Designing an antibody Fv against a DUF2442 domain-containing protein

The target is a DUF2442 domain-containing protein from unclassified Candidatus Hydrogenedentes.

Target sequence (residues named without a prefix): MIRIVEAKAHDDYTVSLVFEDGVQGVVDLSHLKDKGLFHAWSDKTFFLSLQLGGDGALRWGEDIEICPDALYLRVTGKTPEDLFSIPIPETTHA

Starting Fv (heavy chain H: and light chain L:, each numbered sequentially): VH: EVQLLESGGGLVQPGGSLRLSCAASGFYLGLGKTMWVRQAPGKGLEWVSGIKGSSRPPVYADSVKGRFTISRDNSKNTLYLQMNSLRAEDTAVYYCAYVSVYSIDSDISGIWGQGTMVTVSS VL: DIQMTQSPSTLSASVGDRVTITCRASQSISSSLAWYQQKPGKAPKLLIYKAKYLDSGVPSRFSGSGSGTEFTLTISSLQPDDFATYYCQQDRYPSTFGQGTKVEIK

Predicted structure:
């Protein structure tokens, strides 16, 4: 299970992350700020109010929660196939 | 072409067991939340069980708690529902569903399978 | 458990009508509400998530509003494709559906 143990939001819509396994990095979330429920991040004070949930997910207020698995992929550059040990299809025909 | 495909339904006697499977293609179940929803013939939708996030325990409706077990195998990209001690009132079409609102990558927010029929009858 | 009560149970309307369906939660769910459309013999289709955001490909004549305990789904101008049963779903632990609202041709 992938769990975030430290998180801090920044003015440029990036978030610094440390994962339980020691992986760390910065994720740029600025592409989301005008999409759906993430429009709430247009208030910078709200974006900076990021809290780490007891379950290791990122939270903003009561309604915004981001799963650590997607953030781990962004920080590491791994694919979902690598993260979940999904076999990569090698079948090419013709 | 994102798809969820349920299987494992059928006819079973009261007290019996079935295991439902829900295979995902075109997307990854492990990046969002998943659930089972059932619908008895001619009735409304009833939420059965769900996995809301990777770090949270599965949750069950009171009507199935202790009898049903939801699980997700991310390496097979498949959701399961183990149904034990089946009763006549468990007779329904069982749908699996995926919700991607927790994902940072997509506009897609809901995907449903076509359902698999479970009939519990003496 | 959080109970969801929809009203009305059945609604008769004509093409072009403005249709409003309401859903009431037994306790606050903030914005954790979804709306679904279901036609006979088909799986449910997500319309609205987090009370007010349209799912991809859903026509803009659909809109959702509300927060806390009171929620509405509005169809601004009913189309022939919109005759269906509509369900609200609260998305908090554990989740529950409303009993459904059937929208029928008048």
């Amino acid at each position: 299970m992938i769990r975030i143990v430290e998180a801090k939001a920044h003015d440029d819509y990036t978030v610094s992350l440390v994962f339980e396994d020691g992986v760390q990095g910065v994720v740029d979330l600025s592409h989301l700020k005008d999409k759906g429920l993430f429009h709430a991040w247009s208030d910078k004070t709200f974006f900076l109010s990021l809290q780490l949930g007891g379950d290791g997910a990122l939270r903003w207020g009561e309604d915004i929660e981001i799963c650590p698995d997607a953030l781990y992929l962004r920080v590491t550059g791994k694919t979902p196939e690598d993260l979940f040990s999904i076999p990569i299809p090698e079948t090419t025909h013709a | 072409e994102v798809q969820l495909l349920e299987s494992g339904g059928g006819l079973v006697q009261p007290g019996g067991s079935l295991r439902l499977s829900c295979a995902a293609s075109g997307f990854y179940l492990g990046l969002g939340k998943t659930m089972w929803v059932r619908q008895a013939p001619g009735k409304g939708l009833e939420w059965v069980s769900g996995i809301k996030g990777s770090s949270r325990p599965p949750v069950y409706a009171d009507s199935v708690k202790g009898r049903f077990t939801i699980s997700r195998d991310n390496s097979k990209n498949t959701l399961y529902l183990q149904m034990n001690s089946l009763r006549a009132e468990d007779t329904a079409v069982y749908y699996c569903a995926y919700v991607s609102v927790y994902s940072i990558d997509s506009d897609i927010s809901g995907i449903w399978g076509q359902g698999t029929m479970v009939t519990v009858s003496s | 458990d959080i109970q969801m009560t929809q009203s009305p149970s059945t609604l008769s309307a004509s093409v072009g009508d403005r249709v409003t369906i309401t859903c009431r939660a037994s306790q606050s769910i903030s914005s954790s509400l979804a709306w679904y459309q279901q036609k006979p013999g088909k799986a449910p289709k997500l319309l609205i998530y987090k009370a007010k955001y349209l799912d991809s490909g859903v026509p803009s004549r659909f809109s959702g509003s509300g927060s806390g305990t009171e929620f509405t789904l509005t169809i601004s101008s009913l189309q022939p494709d919109d005759f269906a049963t509509y369900y609200c779903q609260q998305d908090r632990y554990p989740s529950t559906f409303g009993q459904g609202t059937k929208v029928e041709i008048k």

However plausible they look, all structures and binding effects here are computed rather than measured.

Q: In round 1, is there any binding penalty from H:G30F and H:S109K?

A: None; the prediction is a bonus, and both are kept. H:Gly30 only grazes the target's Asp69 and Phe84, whereas H:Phe30 packs against them and against Pro80 and Leu83. H:Lys52 gains a salt bridge to Glu65, though H:Tyr28 and H:Leu31 lose some packing. Position H:109 makes no lasting contact either way, so a ring covering a largely nonpolar patch is the likelier explanation, but the pair is not separated.

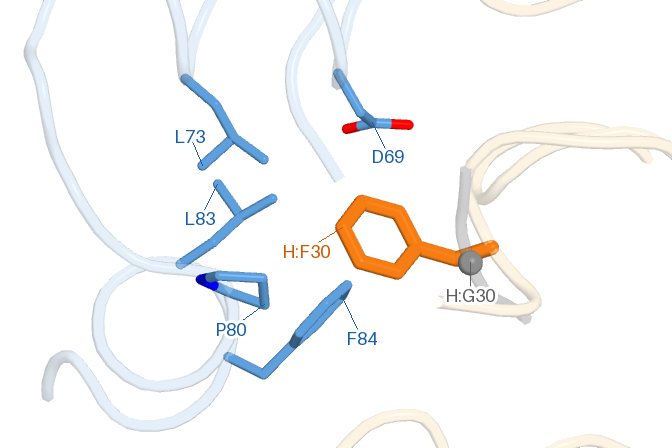
H:G30F beside target Asp69, Pro80, Leu83 and Phe84, with the old side chain gray, the new one orange and target residues blue. Only one of the repeated predictions is pictured each time, with dashes for its possible hydrogen bonds; the discussion ignores those that don't recur across predictions.

Q: In round 2, are H:K52T and L:S32L likely to make the binder stickier?

A: No, it is predicted to be far less sticky, and neither is kept. Threonine cannot replace the salt bridge from H:Lys52 to Glu65, and leucine puts a greasy group near Asp63. Either might hurt, but the variant has no reliably modelled position on the target.

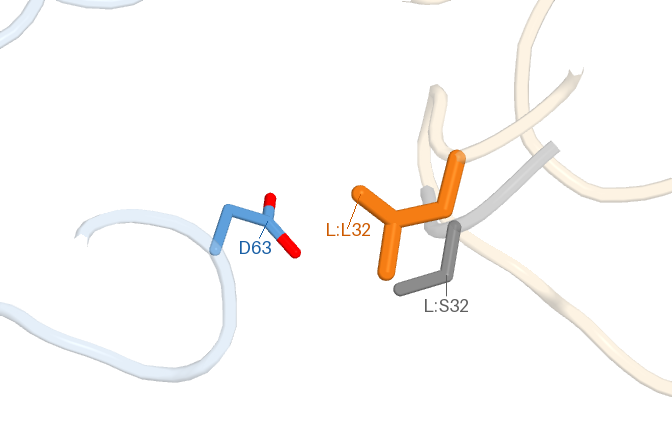
L:S32L beside target Asp63.

Q: How do H:K52D and L:S30A affect the thermodynamic favourability of binding in round 3?

A: Computed favourability goes down, so the round 1 design stays. H:Asp52 loses the bridge to Glu65, whose charge it now shares. L:Ala30 cannot make serine's hydrogen bond to Asp63, and L:Ser31 loses its own. This acidic strand apparently misses its polar partners.

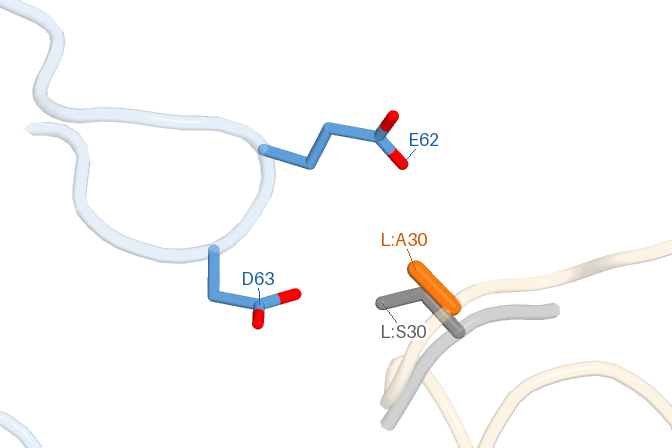
L:S30A beside target Glu62 and Asp63.

Q: Which direction does binding move with H:V101P and H:S106I in round 4?

A: Upward, by prediction, and both carry forward. Neither new residue makes much contact, but the binder shifts: H:Tyr102 settles against Leu37 and Ile64, and H:Tyr28 against Leu73. Proline may help by restricting the shape of CDR-H3. The salt bridges from H:Lys52 to Glu65 and H:Arg56 to Asp55 disappear, so this arrangement can do without them.

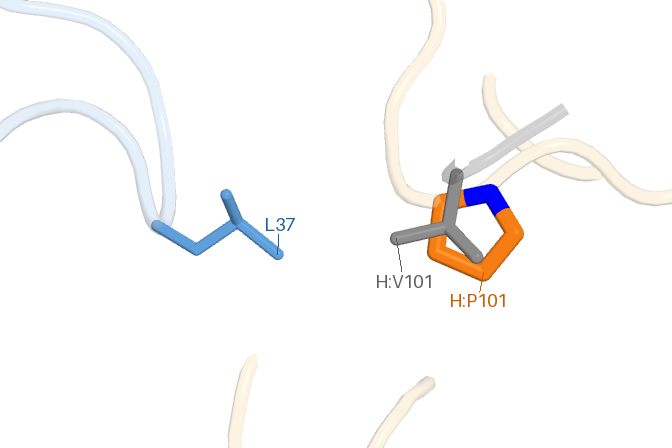
H:V101P beside target Leu37.

Q: Does round 5 bring any binding penalty from H:F30M and H:S55I?

A: Yes, a predicted penalty, and both are dropped. H:Met30 reaches Leu83 but gives up the ring's contacts with Leu73 and Pro80. H:Ile55 rests on Met1, Asp55 and Pro68, where serine only brushed Met1. Yet the binder moves and loses the tyrosine packing gained in round 4, which may outweigh the additions.

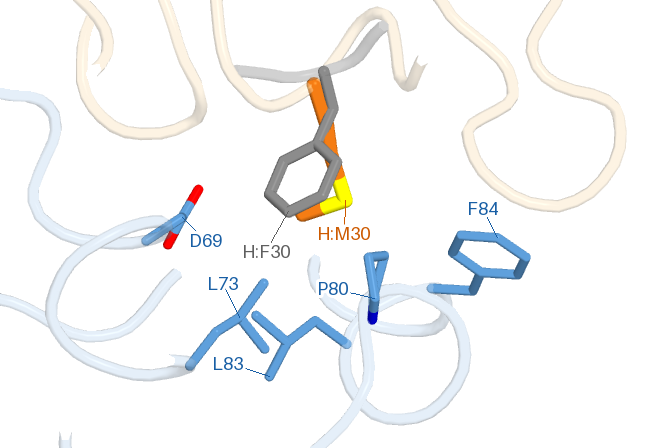
H:F30M among target Asp69, Leu73, Pro80, Leu83 and Phe84.

Q: Should we expect a stickier binder from H:F30G, H:S55F, H:Y102R and L:K50D in round 6?

A: No, we should expect a much less sticky one, and none is kept. No dependable complex emerges. H:Ser55 and L:Lys50 had little contact to lose, so suspicion falls on removing the H:Phe30 ring and placing charged arginine beside Leu37 and Ile64.

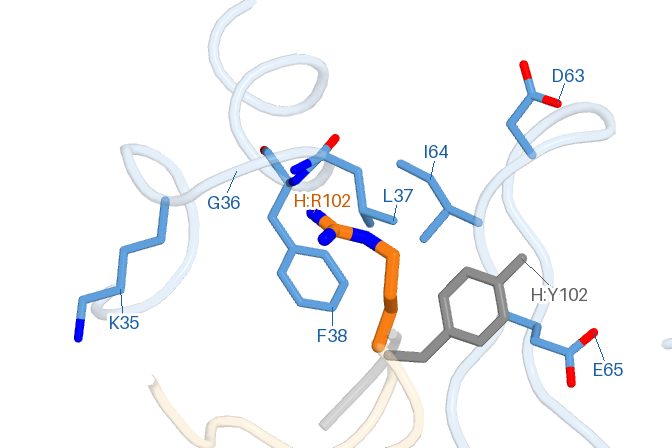
H:Y102R, laid onto the earlier design's pose, near target Leu37, Asp63, Ile64 and Glu65.

Q: In round 7, what do H:Y28E, H:F30Y, H:Y102I and L:K50T do to the favourability of binding?

A: It falls sharply in the prediction, and the round 4 design stands. Glutamate brings charge to where H:Tyr28 met Leu73 and Pro80, H:Tyr30 adds a hydroxyl by the same patch, and H:Ile102 lacks tyrosine's ring and hydroxyl. These are only candidate causes, since the variant's placement is uncertain.

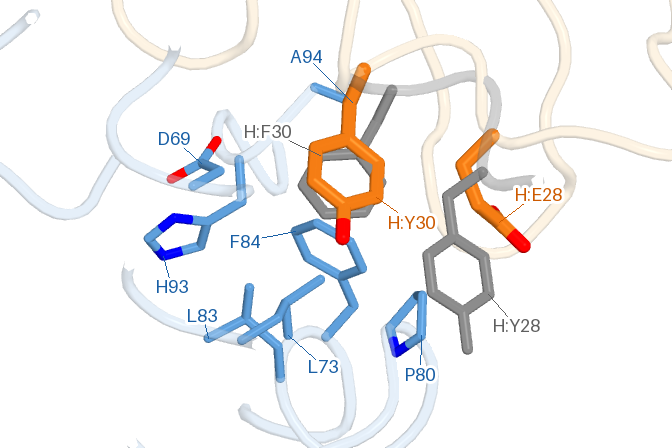
H:F30Y and H:Y28E near target Asp69, Leu73, Pro80 and Phe84.

Q: Which way does binding go in round 8, with H:V99F, L:S30R, L:S32N and L:Y53W?

A: Predicted binding goes up, making this the best design so far. L:Arg30 forms a salt bridge to Glu62, where serine no longer had a partner. L:Trp53 covers Gly36 and Leu37 as tyrosine did, with a broader ring, and H:Ser54 now meets Met1. Positions H:99 and L:32 remain without steady contacts. Charge pairing and the larger ring may both contribute.

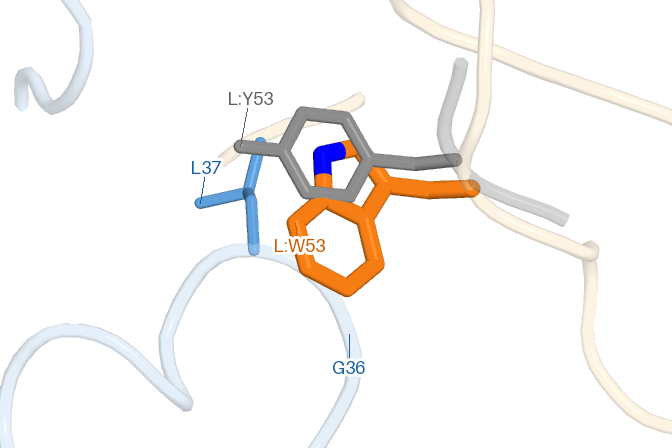
L:Y53W beside target Gly36 and Leu37.

Q: Any binding penalty from H:P101E and H:I104Y in round 9?

A: Yes, a large predicted one, so neither stays. H:Ile104 nestles among Leu32, Ile66, Ala70 and Arg74, its backbone hydrogen-bonded to His31 and Arg74. Tyrosine retains only Ile66, suggesting that it is too bulky. H:Glu101 trades proline's light touch on Leu37 for a place near like-charged Glu65, and as the binder shifts, H:Tyr102 loses Leu37 and its bond to Asp63.

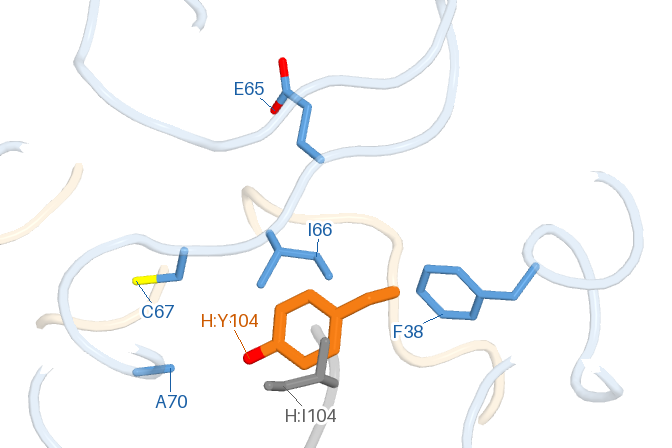
H:I104Y, with the old binder laid onto the new pose, near target Phe38, Ile66 and Ala70.

Q: Are H:P101D and H:I104L likely to make the binder stickier in round 10?

A: No, it is modelled as far less sticky, and both are discarded. Leucine reaches Ile66, Ala70 and Leu71 but loses Leu32, Arg74 and the backbone hydrogen bonds. The binder shifts, and new salt bridges to Glu65 do not rescue it. Isoleucine's shape may matter, but this round and the previous one both also replace H:Pro101 with an acid near Glu65.

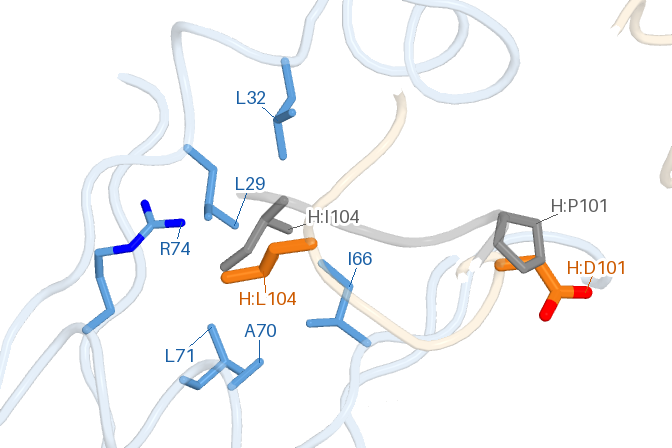
H:I104L and H:P101D with target Leu32, Ile66, Ala70, Leu71 and Arg74.

Q: How does the favourability of binding respond to H:Y28I and H:D105Y in round 11?

A: It is computed to drop steeply, and neither is kept. H:Ile28 holds Pro80 but loses Leu73, while H:Phe30 slips off both. H:Tyr105 packs against Ala70 and hydrogen-bonds to the target backbone, at the cost of aspartate's salt bridge to Arg74. The new contacts seem a poor exchange for the old.

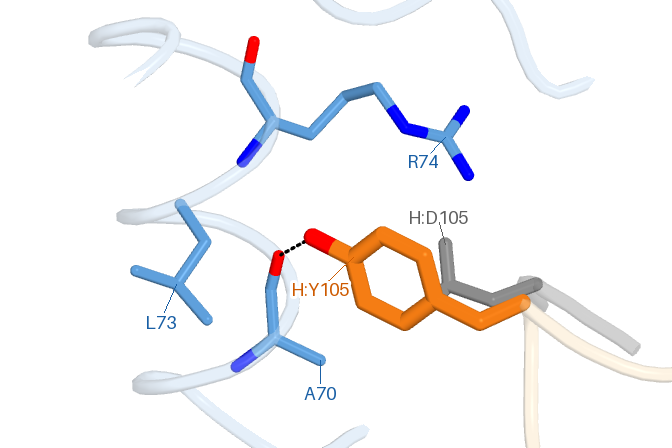
H:D105Y beside target Ala70, Leu73 and Arg74.

Q: Where does binding head in round 12, with H:S54A, H:Y102N, L:Y49W and L:W53Q?

A: Far downward, by prediction, and the round 8 design remains. H:Ala54 loses serine's hydrogen bonds to Met1 and Asp69. H:Asn102 engages only Glu65, abandoning Leu37, Asp63 and Ile64. L:Gln53 loses Gly36, while L:Trp49 still meets Leu37. Reduced aromatic coverage and lost hydrogen bonds plausibly share the blame.

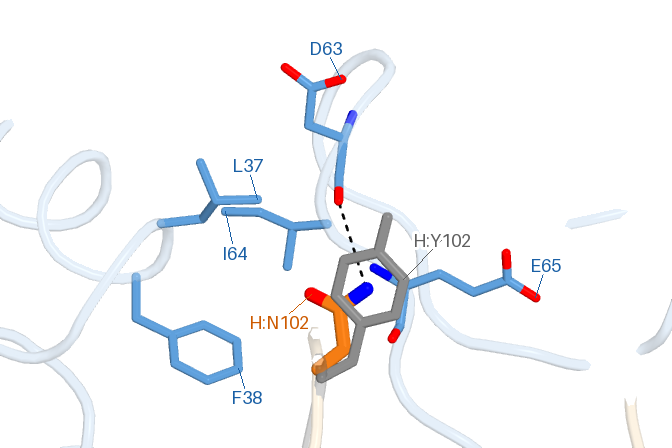
H:Y102N near target Leu37, Asp63, Ile64 and Glu65.

Q: Is there a binding cost to H:F30L and H:S55A in round 13?

A: Yes, a cost is predicted, and both are dropped. H:Ala55 touches Met1 as serine did. H:Leu30 keeps Asp69, Pro80 and Phe84 but, like methionine earlier, misses Leu73. Being hydrophobic may not suffice here without the ring's breadth.

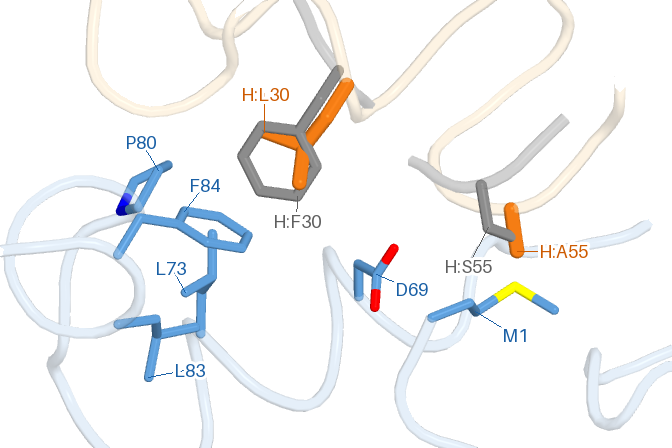
H:F30L and H:S55A with target Met1, Asp69, Leu73, Pro80 and Phe84.

Q: Is the binder likely to stick better with H:F30G, H:Y102V, H:D107E and L:W53Y in round 14?

A: No, it is predicted to stick far less well, and none is adopted. No trustworthy bound arrangement is found. Glutamate lengthens the side chain that paired with Lys35, and L:Tyr53 restores an earlier residue. Stripping the rings from H:30 and H:102 looks more damaging, though that is inference.

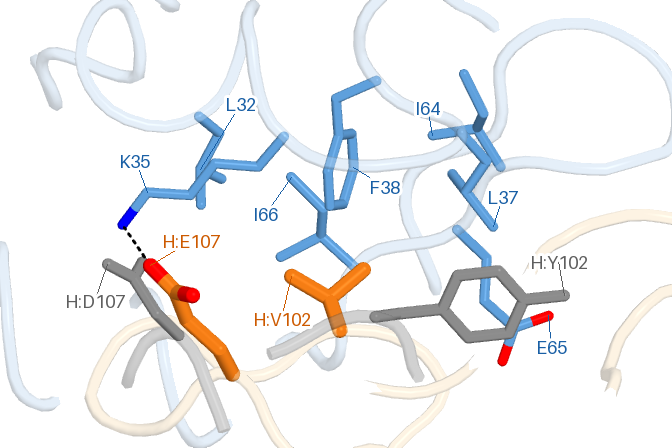
H:Y102V and H:D107E near target Lys35, Leu37, Ile64 and Glu65.

Q: In round 15, how is thermodynamic favourability affected by H:S103N and L:W53I?

A: Predicted binding becomes much less favourable, and neither is kept. H:Ser103 skims Leu32 and Phe38, asparagine skims only Phe38, and L:Ile53 still contacts Gly36 and Leu37. The binder shifts, but the contacts do not explain so large a loss.

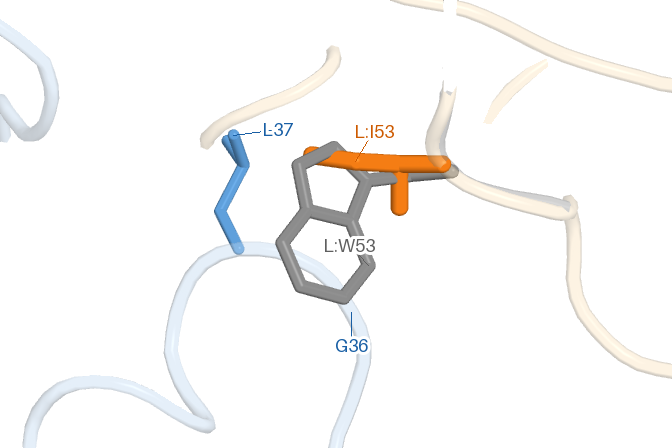
L:W53I beside target Gly36 and Leu37.

The best design overall comes from round 8 and is predicted to bind far better than the start, with a confidently modelled interface. It carries H:G30F, H:V99F, H:V101P, H:S106I, H:S109K, L:S30R, L:S32N and L:Y53W.

Final Fv: VH: EVQLLESGGGLVQPGGSLRLSCAASGFYLFLGKTMWVRQAPGKGLEWVSGIKGSSRPPVYADSVKGRFTISRDNSKNTLYLQMNSLRAEDTAVYYCAYFSPYSIDIDIKGIWGQGTMVTVSS VL: DIQMTQSPSTLSASVGDRVTITCRASQSIRSNLAWYQQKPGKAPKLLIYKAKWLDSGVPSRFSGSGSGTEFTLTISSLQPDDFATYYCQQDRYPSTFGQGTKVEIK

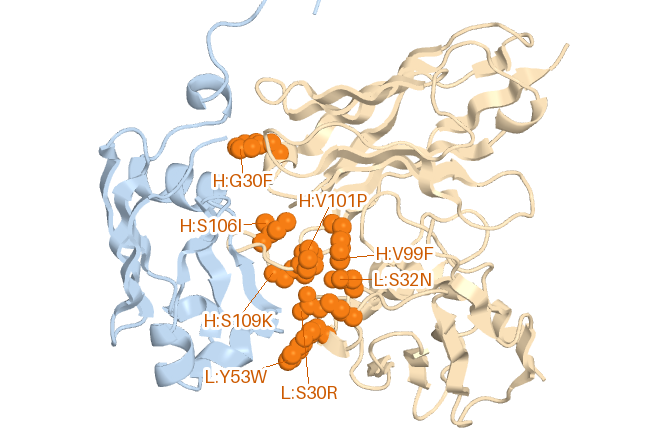
The final complex, with the target pale blue, the binder pale orange and side chains that differ from the start as orange spheres.

What does this target want? The predictions favour aromatic rings on its nonpolar patches: H:Tyr28 and H:Phe30 over the Leu73, Pro80 and Phe84 surface, and H:Tyr102, L:Tyr49 and L:Trp53 around Leu37. They favour isoleucine at H:104, among Leu32, Ile66 and Ala70, together with proline at H:101. Polar partners complete the interface: L:Arg30 for Glu62, H:Asp105 for Arg74, H:Asp107 for Lys35, and H:Ser54 for Met1 and Asp69.

The predictions go against designs that remove the rings at H:28, H:30, H:102 or L:53, replace H:Ile104, or bring acids near Glu65. Added contacts repeatedly fail to compensate when established packing is lost. Since every round combines substitutions, these preferences are inferred from patterns across designs.